# Side-chain preferences of a nanobody modelled against ribosomal protein bL21

## The starting interface

The starting design is a 122-residue nanobody (VHH) that sits with CDR2 along a strand of bacterial large ribosomal subunit protein bL21 and CDR3 beside an adjoining loop. All structures and binding effects described here come from computation rather than experiment.

Target sequence: MYAVIKTGGKQYRVRQGQTLRIESLNLNEGDNVEFDQVLMVGEGESVTLGTPVVEGAKVAATVLGNGRGKKVTIIKFRRRKNKSRSKQGHRQNYTEVEITGISA

Starting nanobody: DVQLVESGGGLVQPGGSLRLSCAASGFSISKYDVGWFRQAPGKEREFIGAISEELGIRFYAVSEKGRFTISRDNSKNTLYLQMNSLRPEDTAVYYCAAAGYDLRAGENAEYWGQGTLVTVSS

Folding the sequences together gives this model.
């Protein structure tokens, strides 16, 4: 059984036991996550498509940790009046999770 | 004018259940991370769990899985906390909170309710 989930503006095909990296939520290792936006669920040739989500479907995961991706932001125009405090203190590039279950 | 108002607190016996509500006004909970914290006497404020509509997830602190469930009703702009199998250690003031991003830390919360007291005692 697999599912396609949407989180952080991206879609992921997942199976139980799979790890994946998602948009960062500064979560603690061991925290539990439930993905509510399940776009489809498949098993063999059987496919259930959402309209846009599959009602009652859940994908559960456990947080393995957080990490930073490669530095891609060039330090330019530092004199811009951005909300640098919120950007500086909590930005994480990804949260890594392990899929613990898929239910439909 | 933004407001979060908790209700449903009170005295309950050990092993009991209680459902807290948090009615929001002045903003849509679907645009925020919304969730629950608690603070027991003499202890630091503790994160329970939250919903992020933007990310399409619910998440819970490790210690609260299995007994507490967070839900929402967007048509009523209301967040809920269902607490089951209550213990005296759950005695605390319970707060709902909202943040534009990353509510887990609490320091990013833009709005807090005034709190509702839950006492678990015989």

Residues are numbered sequentially along each chain, without an antibody scheme. Binder residues Gly56, Arg58 and Tyr60 pair backbone to backbone with target Asp36, Glu34 and Asn32, respectively, and Arg58 also forms a salt bridge with Asp36. Binder Leu55, Ile57 and Phe59 together cover a hydrophobic patch formed by target Leu25, Leu27, Val33 and Phe35. Framework Val62 rests against target Gly30, while CDR3 Arg104 reaches target Leu27, Asn28 and Asp31.

Each variant is made from, and compared with, the best design so far, called the template.

## CDR2 and the periphery of CDR3

Mutating CDR2 leucine 55 to asparagine is predicted to impair binding severely. The leucine lies against target Leu25 and makes a backbone hydrogen bond to Thr7, whereas the variant cannot be placed reliably. A polar amide probably suits this hydrophobic edge poorly.

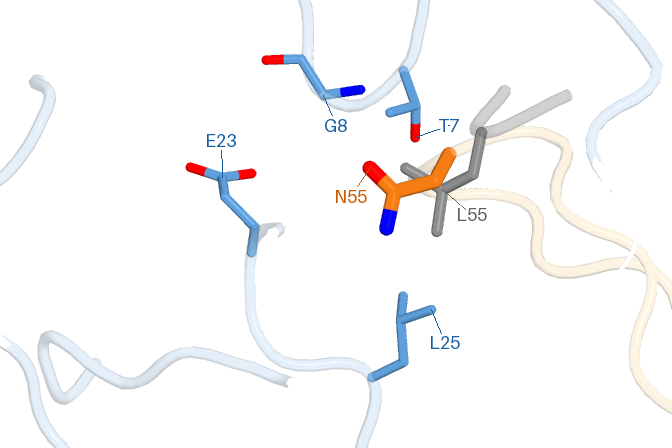
Leucine 55 (gray) to asparagine (orange), with target Thr7, Gly8, Glu23 and Leu25 in blue. The close-ups each come from a single predicted structure, whose polar contacts are dashed; the text counts only contacts that most of the models share.

Changing CDR3 asparagine 108 to threonine leaves predicted binding about the same. Neither residue engages the target consistently, and the template keeps its asparagine.

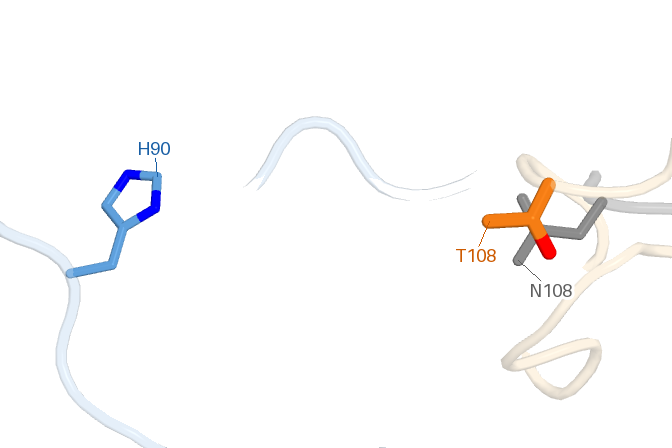
Asparagine 108 to threonine, with target His90.

The CDR3 mutation of aspartate 102 to serine is predicted to improve binding, and this variant becomes the template. The aspartate only grazes target Asn26 and the serine has no persistent partner, so direct contacts do not explain the gain.

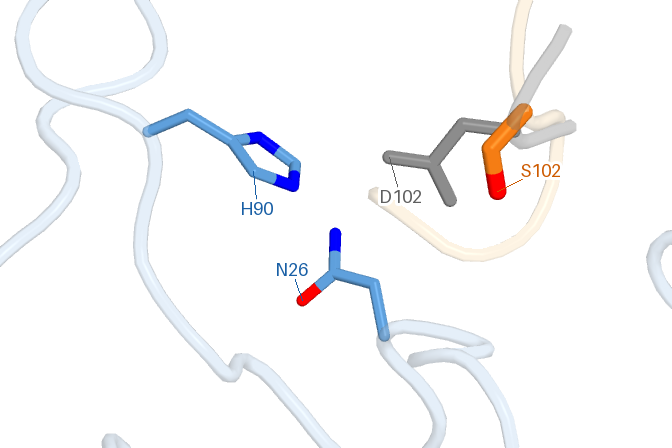
Aspartate 102 to serine, with target Asn26 and His90.

With leucine 55 changed to aspartate, predicted binding is greatly impaired. The template's backbone hydrogen bond to target Thr7 gives way to an uncertain complex. As with asparagine, the likely difficulty is a polar group beside a nonpolar patch, here with the added cost of stripping water from a charge.

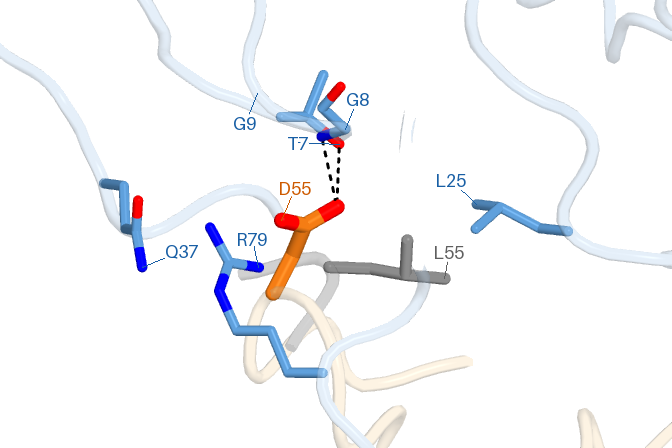
Leucine 55 to aspartate, with target residues including Thr7, Leu25 and Gln37.

Mutating CDR2 isoleucine 57 to tyrosine is expected to impair binding sharply. The isoleucine nestles among target Leu25, Val33 and Phe35, and no dependable arrangement emerges with tyrosine. Its larger ring may not fit while the neighbouring backbones stay paired.

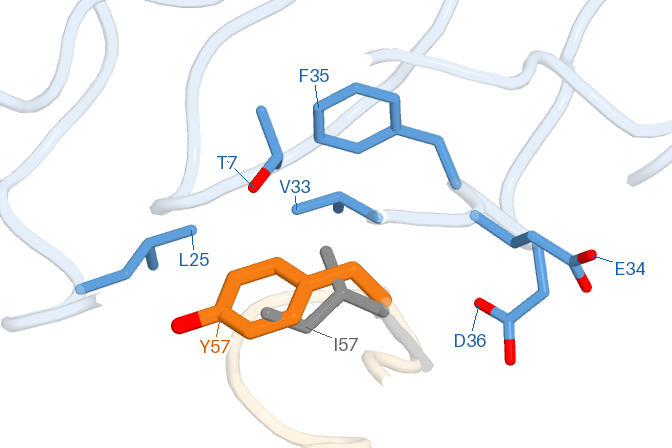
Isoleucine 57 to tyrosine, with target residues including Leu25, Val33 and Phe35.

Changing the adjacent glycine 56 to aspartate impairs predicted binding. The aspartate touches target Gln37, but the backbone hydrogen bond with Asp36 is lost. Binder Leu55 gains contact with target Glu23 and Leu25, while binder Glu54 comes close to the like-charged Glu23. Weakened strand pairing and repulsion plausibly outweigh the added packing.

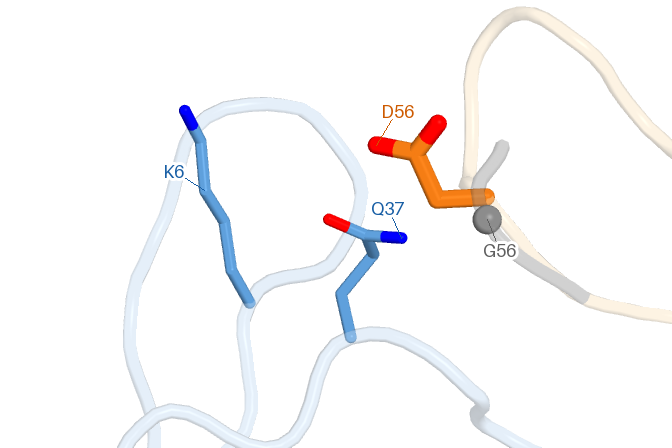
Glycine 56 to aspartate, with target Lys6 and Gln37.

The mutation of CDR2 arginine 58 to serine is predicted to impair binding. Backbone pairing with target Glu34 survives, but the salt bridges to Glu34 and Asp36 disappear. This suggests that the positive side chain contributes beyond the pairing itself.

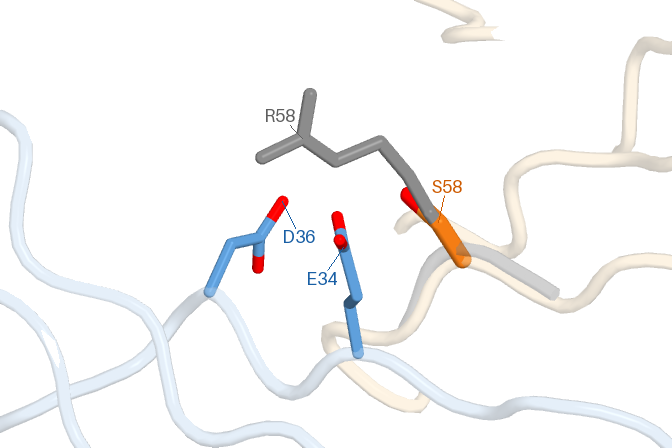
Arginine 58 to serine, with target Glu34 and Asp36.

## CDR3 and the target loop around Asn26

Changing CDR3 arginine 104 to glutamate is predicted to impair binding heavily. The arginine lies across target Leu27 and Asn28 and forms a salt bridge with Asp31, but the variant has no well-defined placement. Reversing the charge probably turns that attraction into repulsion.

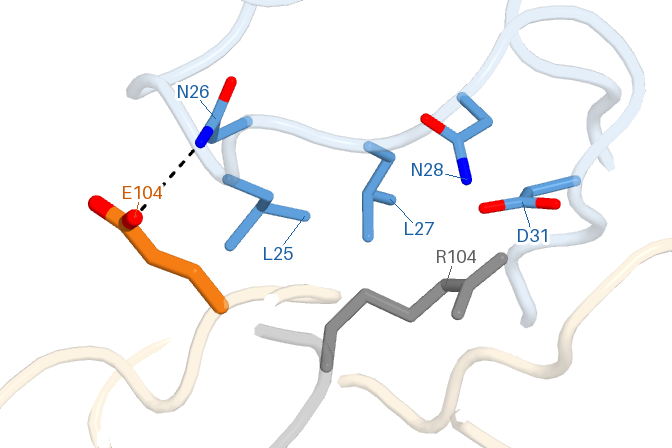
Arginine 104 to glutamate, with target Leu25 through Asn28 and Asp31.

When CDR3 leucine 103 is mutated to glutamate, modelled binding is strongly impaired. The complex becomes uncertain even though the leucine has no lasting target contact. Contacts leave this unexplained, although the leucine may support the shape of the loop.

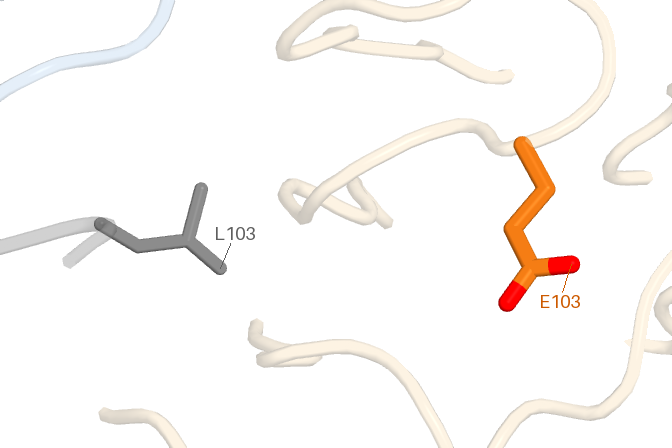
Leucine 103 to glutamate, with the variant overlaid on the template's pose and no target residue close enough to draw.

Mutating CDR3 alanine 109 to tyrosine brings a large predicted impairment. The alanine has no regular partner on the target, yet the variant cannot be positioned with confidence. The cause may be indirect, such as a bulky ring crowding the nanobody's own loop.

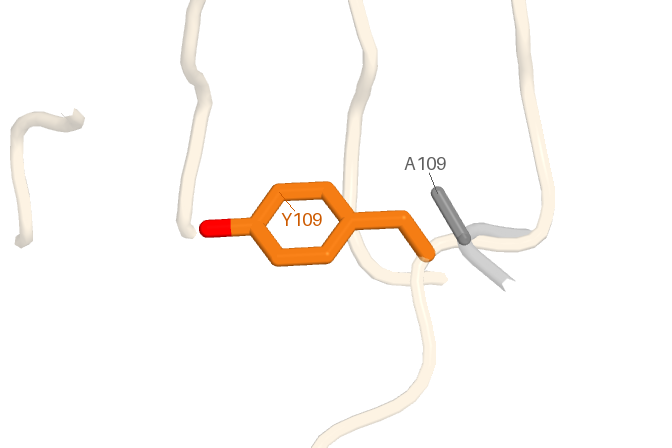
Alanine 109 to tyrosine, with the variant overlaid on the template's pose and no target residue nearby.

Changing binder arginine 104 to tyrosine is expected to impair binding severely. No reliable complex replaces the one in which arginine meets target Leu27, Asn28 and Asp31. An aromatic ring offers packing surface but cannot supply the salt bridge.

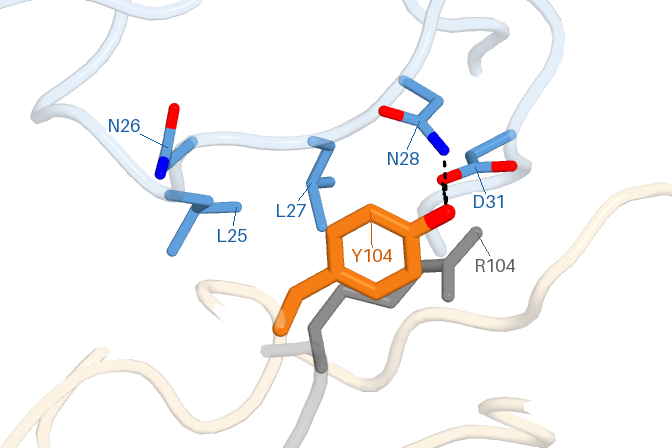
Arginine 104 to tyrosine, with target Leu25 through Asn28 and Asp31.

The mutation of arginine 104 to glutamine greatly impairs computed binding. Glutamine rests against target Asn26 instead of Leu27, Asn28 and Asp31. A shorter, neutral side chain appears insufficient even when it can form hydrogen bonds.

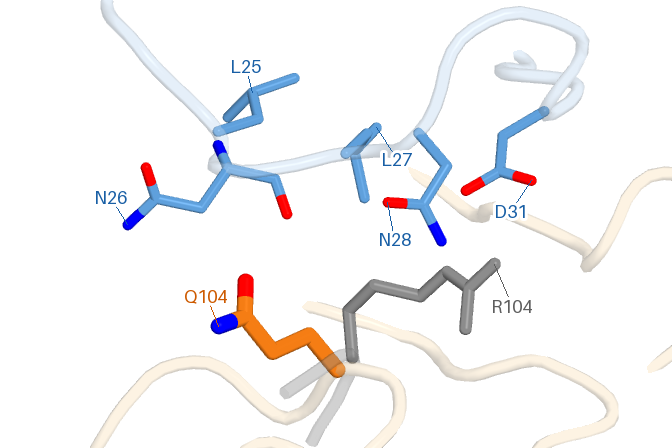
Arginine 104 to glutamine, with target Leu25 through Asn28 and Asp31.

Converting arginine 104 to leucine is predicted to impair binding sharply, and leaves the nanobody's position unresolved. Leucine might mimic the aliphatic stem of arginine against target Leu27, but it offers nothing to Asp31.

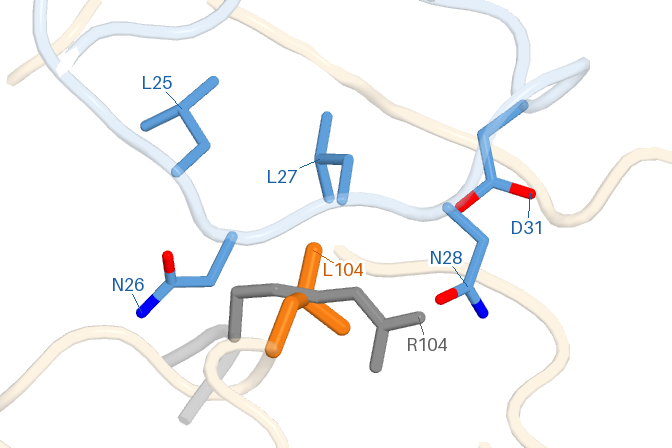
Arginine 104 to leucine, with target Leu25 through Asn28 and Asp31.

Mutating CDR3 glutamate 110 to leucine has essentially no predicted effect. Neither side chain holds a contact with the target. Binder Leu55 gains packing against target Leu25 without evident benefit, and the mutation is not carried forward.

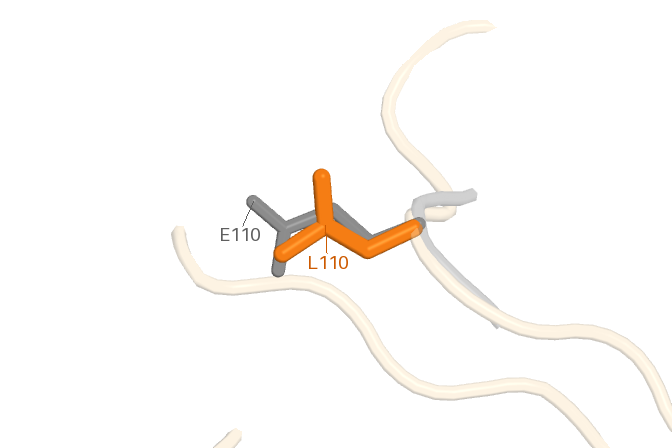
Glutamate 110 to leucine, with the template overlaid on the variant's pose and no target residue nearby.

Changing CDR3 alanine 105 to arginine is predicted to improve binding, giving a new template. Where alanine makes no sustained contact, arginine lies against target Asn26 and hydrogen-bonds to its backbone and to Asn28. Its reach and hydrogen-bond donors seem well matched to this polar loop. Binder Leu55 and Ser102 also settle against target Leu25, although binder Arg58 now approaches the like-charged target Lys58.

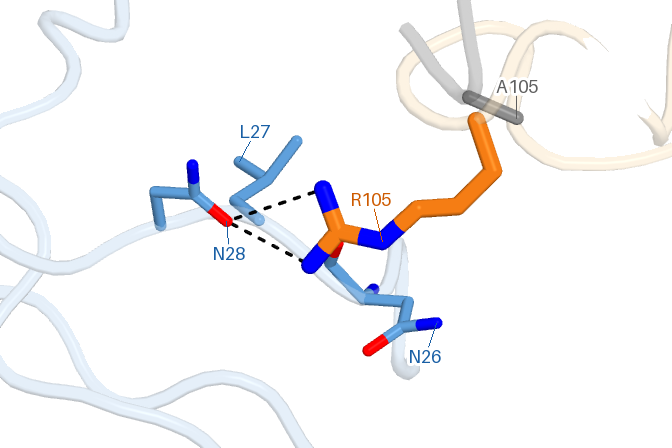
Alanine 105 to arginine, with target Asn26, Leu27 and Asn28.

Returning binder serine 102 to aspartate leaves predicted binding largely unchanged, so serine stays. In this template the serine touches target Leu25 and hydrogen-bonds to its backbone, whereas aspartate bonds to Asn26. Binder Val62 loses a backbone hydrogen bond to target Asp31, and Arg105 loses its packing against Asn26. The earlier advantage of serine therefore appears to depend on its surroundings.

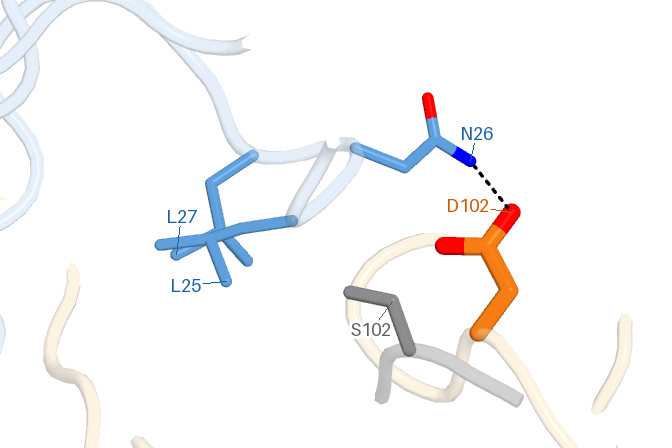
Serine 102 to aspartate, with target Leu25, Asn26 and Leu27.

With Arg105 now present, mutating binder arginine 104 to tyrosine again strongly impairs predicted binding. The ring contacts target Leu25 and Asn26 in place of Leu27, Asn28 and Asp31. Binder Ser102 loses its hold on Leu25, and Arg105 no longer lies against Asn26. The neighbouring arginine apparently cannot stand in for Arg104.

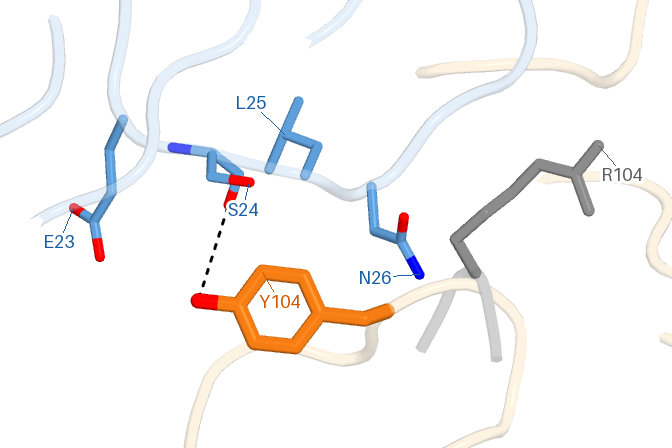
Arginine 104 to tyrosine, with the template overlaid on the variant's pose beside target Glu23 through Asn26.

## The two flanks of the target loop

The CDR2 mutation of glutamate 54 to arginine is predicted to improve binding and joins the template. Glutamate has no stable target contact, whereas arginine forms a salt bridge with target Glu23. This charge pairing probably more than offsets the loss of the backbone hydrogen bond between binder Val62 and target Asp31.

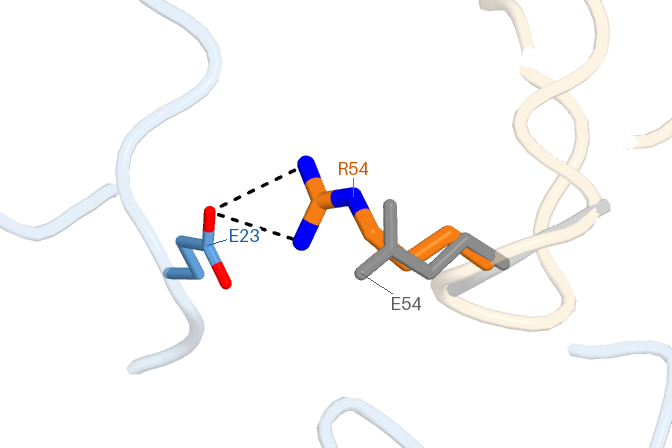
Glutamate 54 to arginine, with target Glu23.

Changing CDR3 arginine 104 to methionine impairs modelled binding. Methionine lies against target Leu25 and Asn26, giving up the contacts with Leu27 and Asn28 and the Asp31 salt bridge, and binder Ser102 disengages from Leu25. Binder Val62 regains its bond to Asp31 and Arg105 adds packing against Asn28, which may compensate in part.

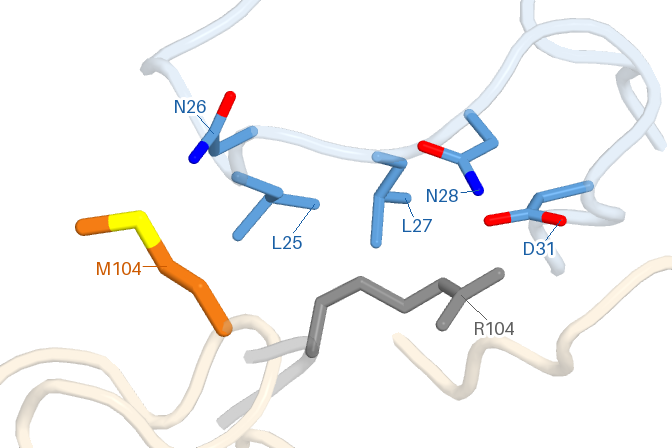
Arginine 104 to methionine, with target Leu25 through Asn28 and Asp31.

## The interface as a whole

The best design in the series carries three mutations: glutamate 54 to arginine, aspartate 102 to serine and alanine 105 to arginine. It is predicted to bind far better than the starting nanobody, and its interface is modelled with confidence.

Final nanobody: DVQLVESGGGLVQPGGSLRLSCAASGFSISKYDVGWFRQAPGKEREFIGAISERLGIRFYAVSEKGRFTISRDNSKNTLYLQMNSLRPEDTAVYYCAAAGYSLRRGENAEYWGQGTLVTVSS

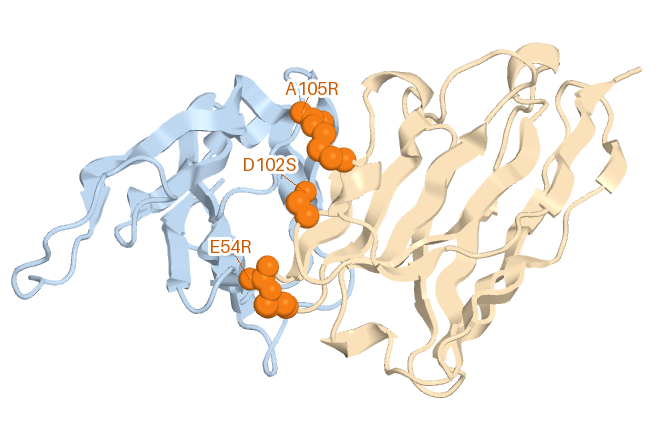
The final complex, with the target in pale blue, the binder in pale orange and the side chains that differ from the start as orange spheres.

The predictions favor a binder that pairs its backbone with the target from Asn32 to Asp36, through Gly56, Arg58 and Tyr60, and covers the adjacent hydrophobic patch with Leu55, Ile57 and Phe59. They disfavor small polar or acidic residues at 55, aspartate at 56 and a bulky ring at 57. The roles of Phe59, Tyr60 and Val62 rest on modelled contacts alone, since none is varied.

Around this core, the predictions favor long, positive side chains with specific target partners: Arg54 with Glu23, Arg58 with Asp36, Arg104 with Asp31, and Arg105 with Asn26 and Asn28. At binder position 104, every acidic, neutral polar, aromatic or aliphatic replacement tried weakens predicted binding. Serine suits position 102, although aspartate does about as well once Arg105 is present.

Elsewhere in CDR3, a lack of target contact does not make a position free to change. The predictions tolerate threonine at 108 and leucine at 110, but favor keeping hydrophobic Leu103 over glutamate and small Ala109 over tyrosine.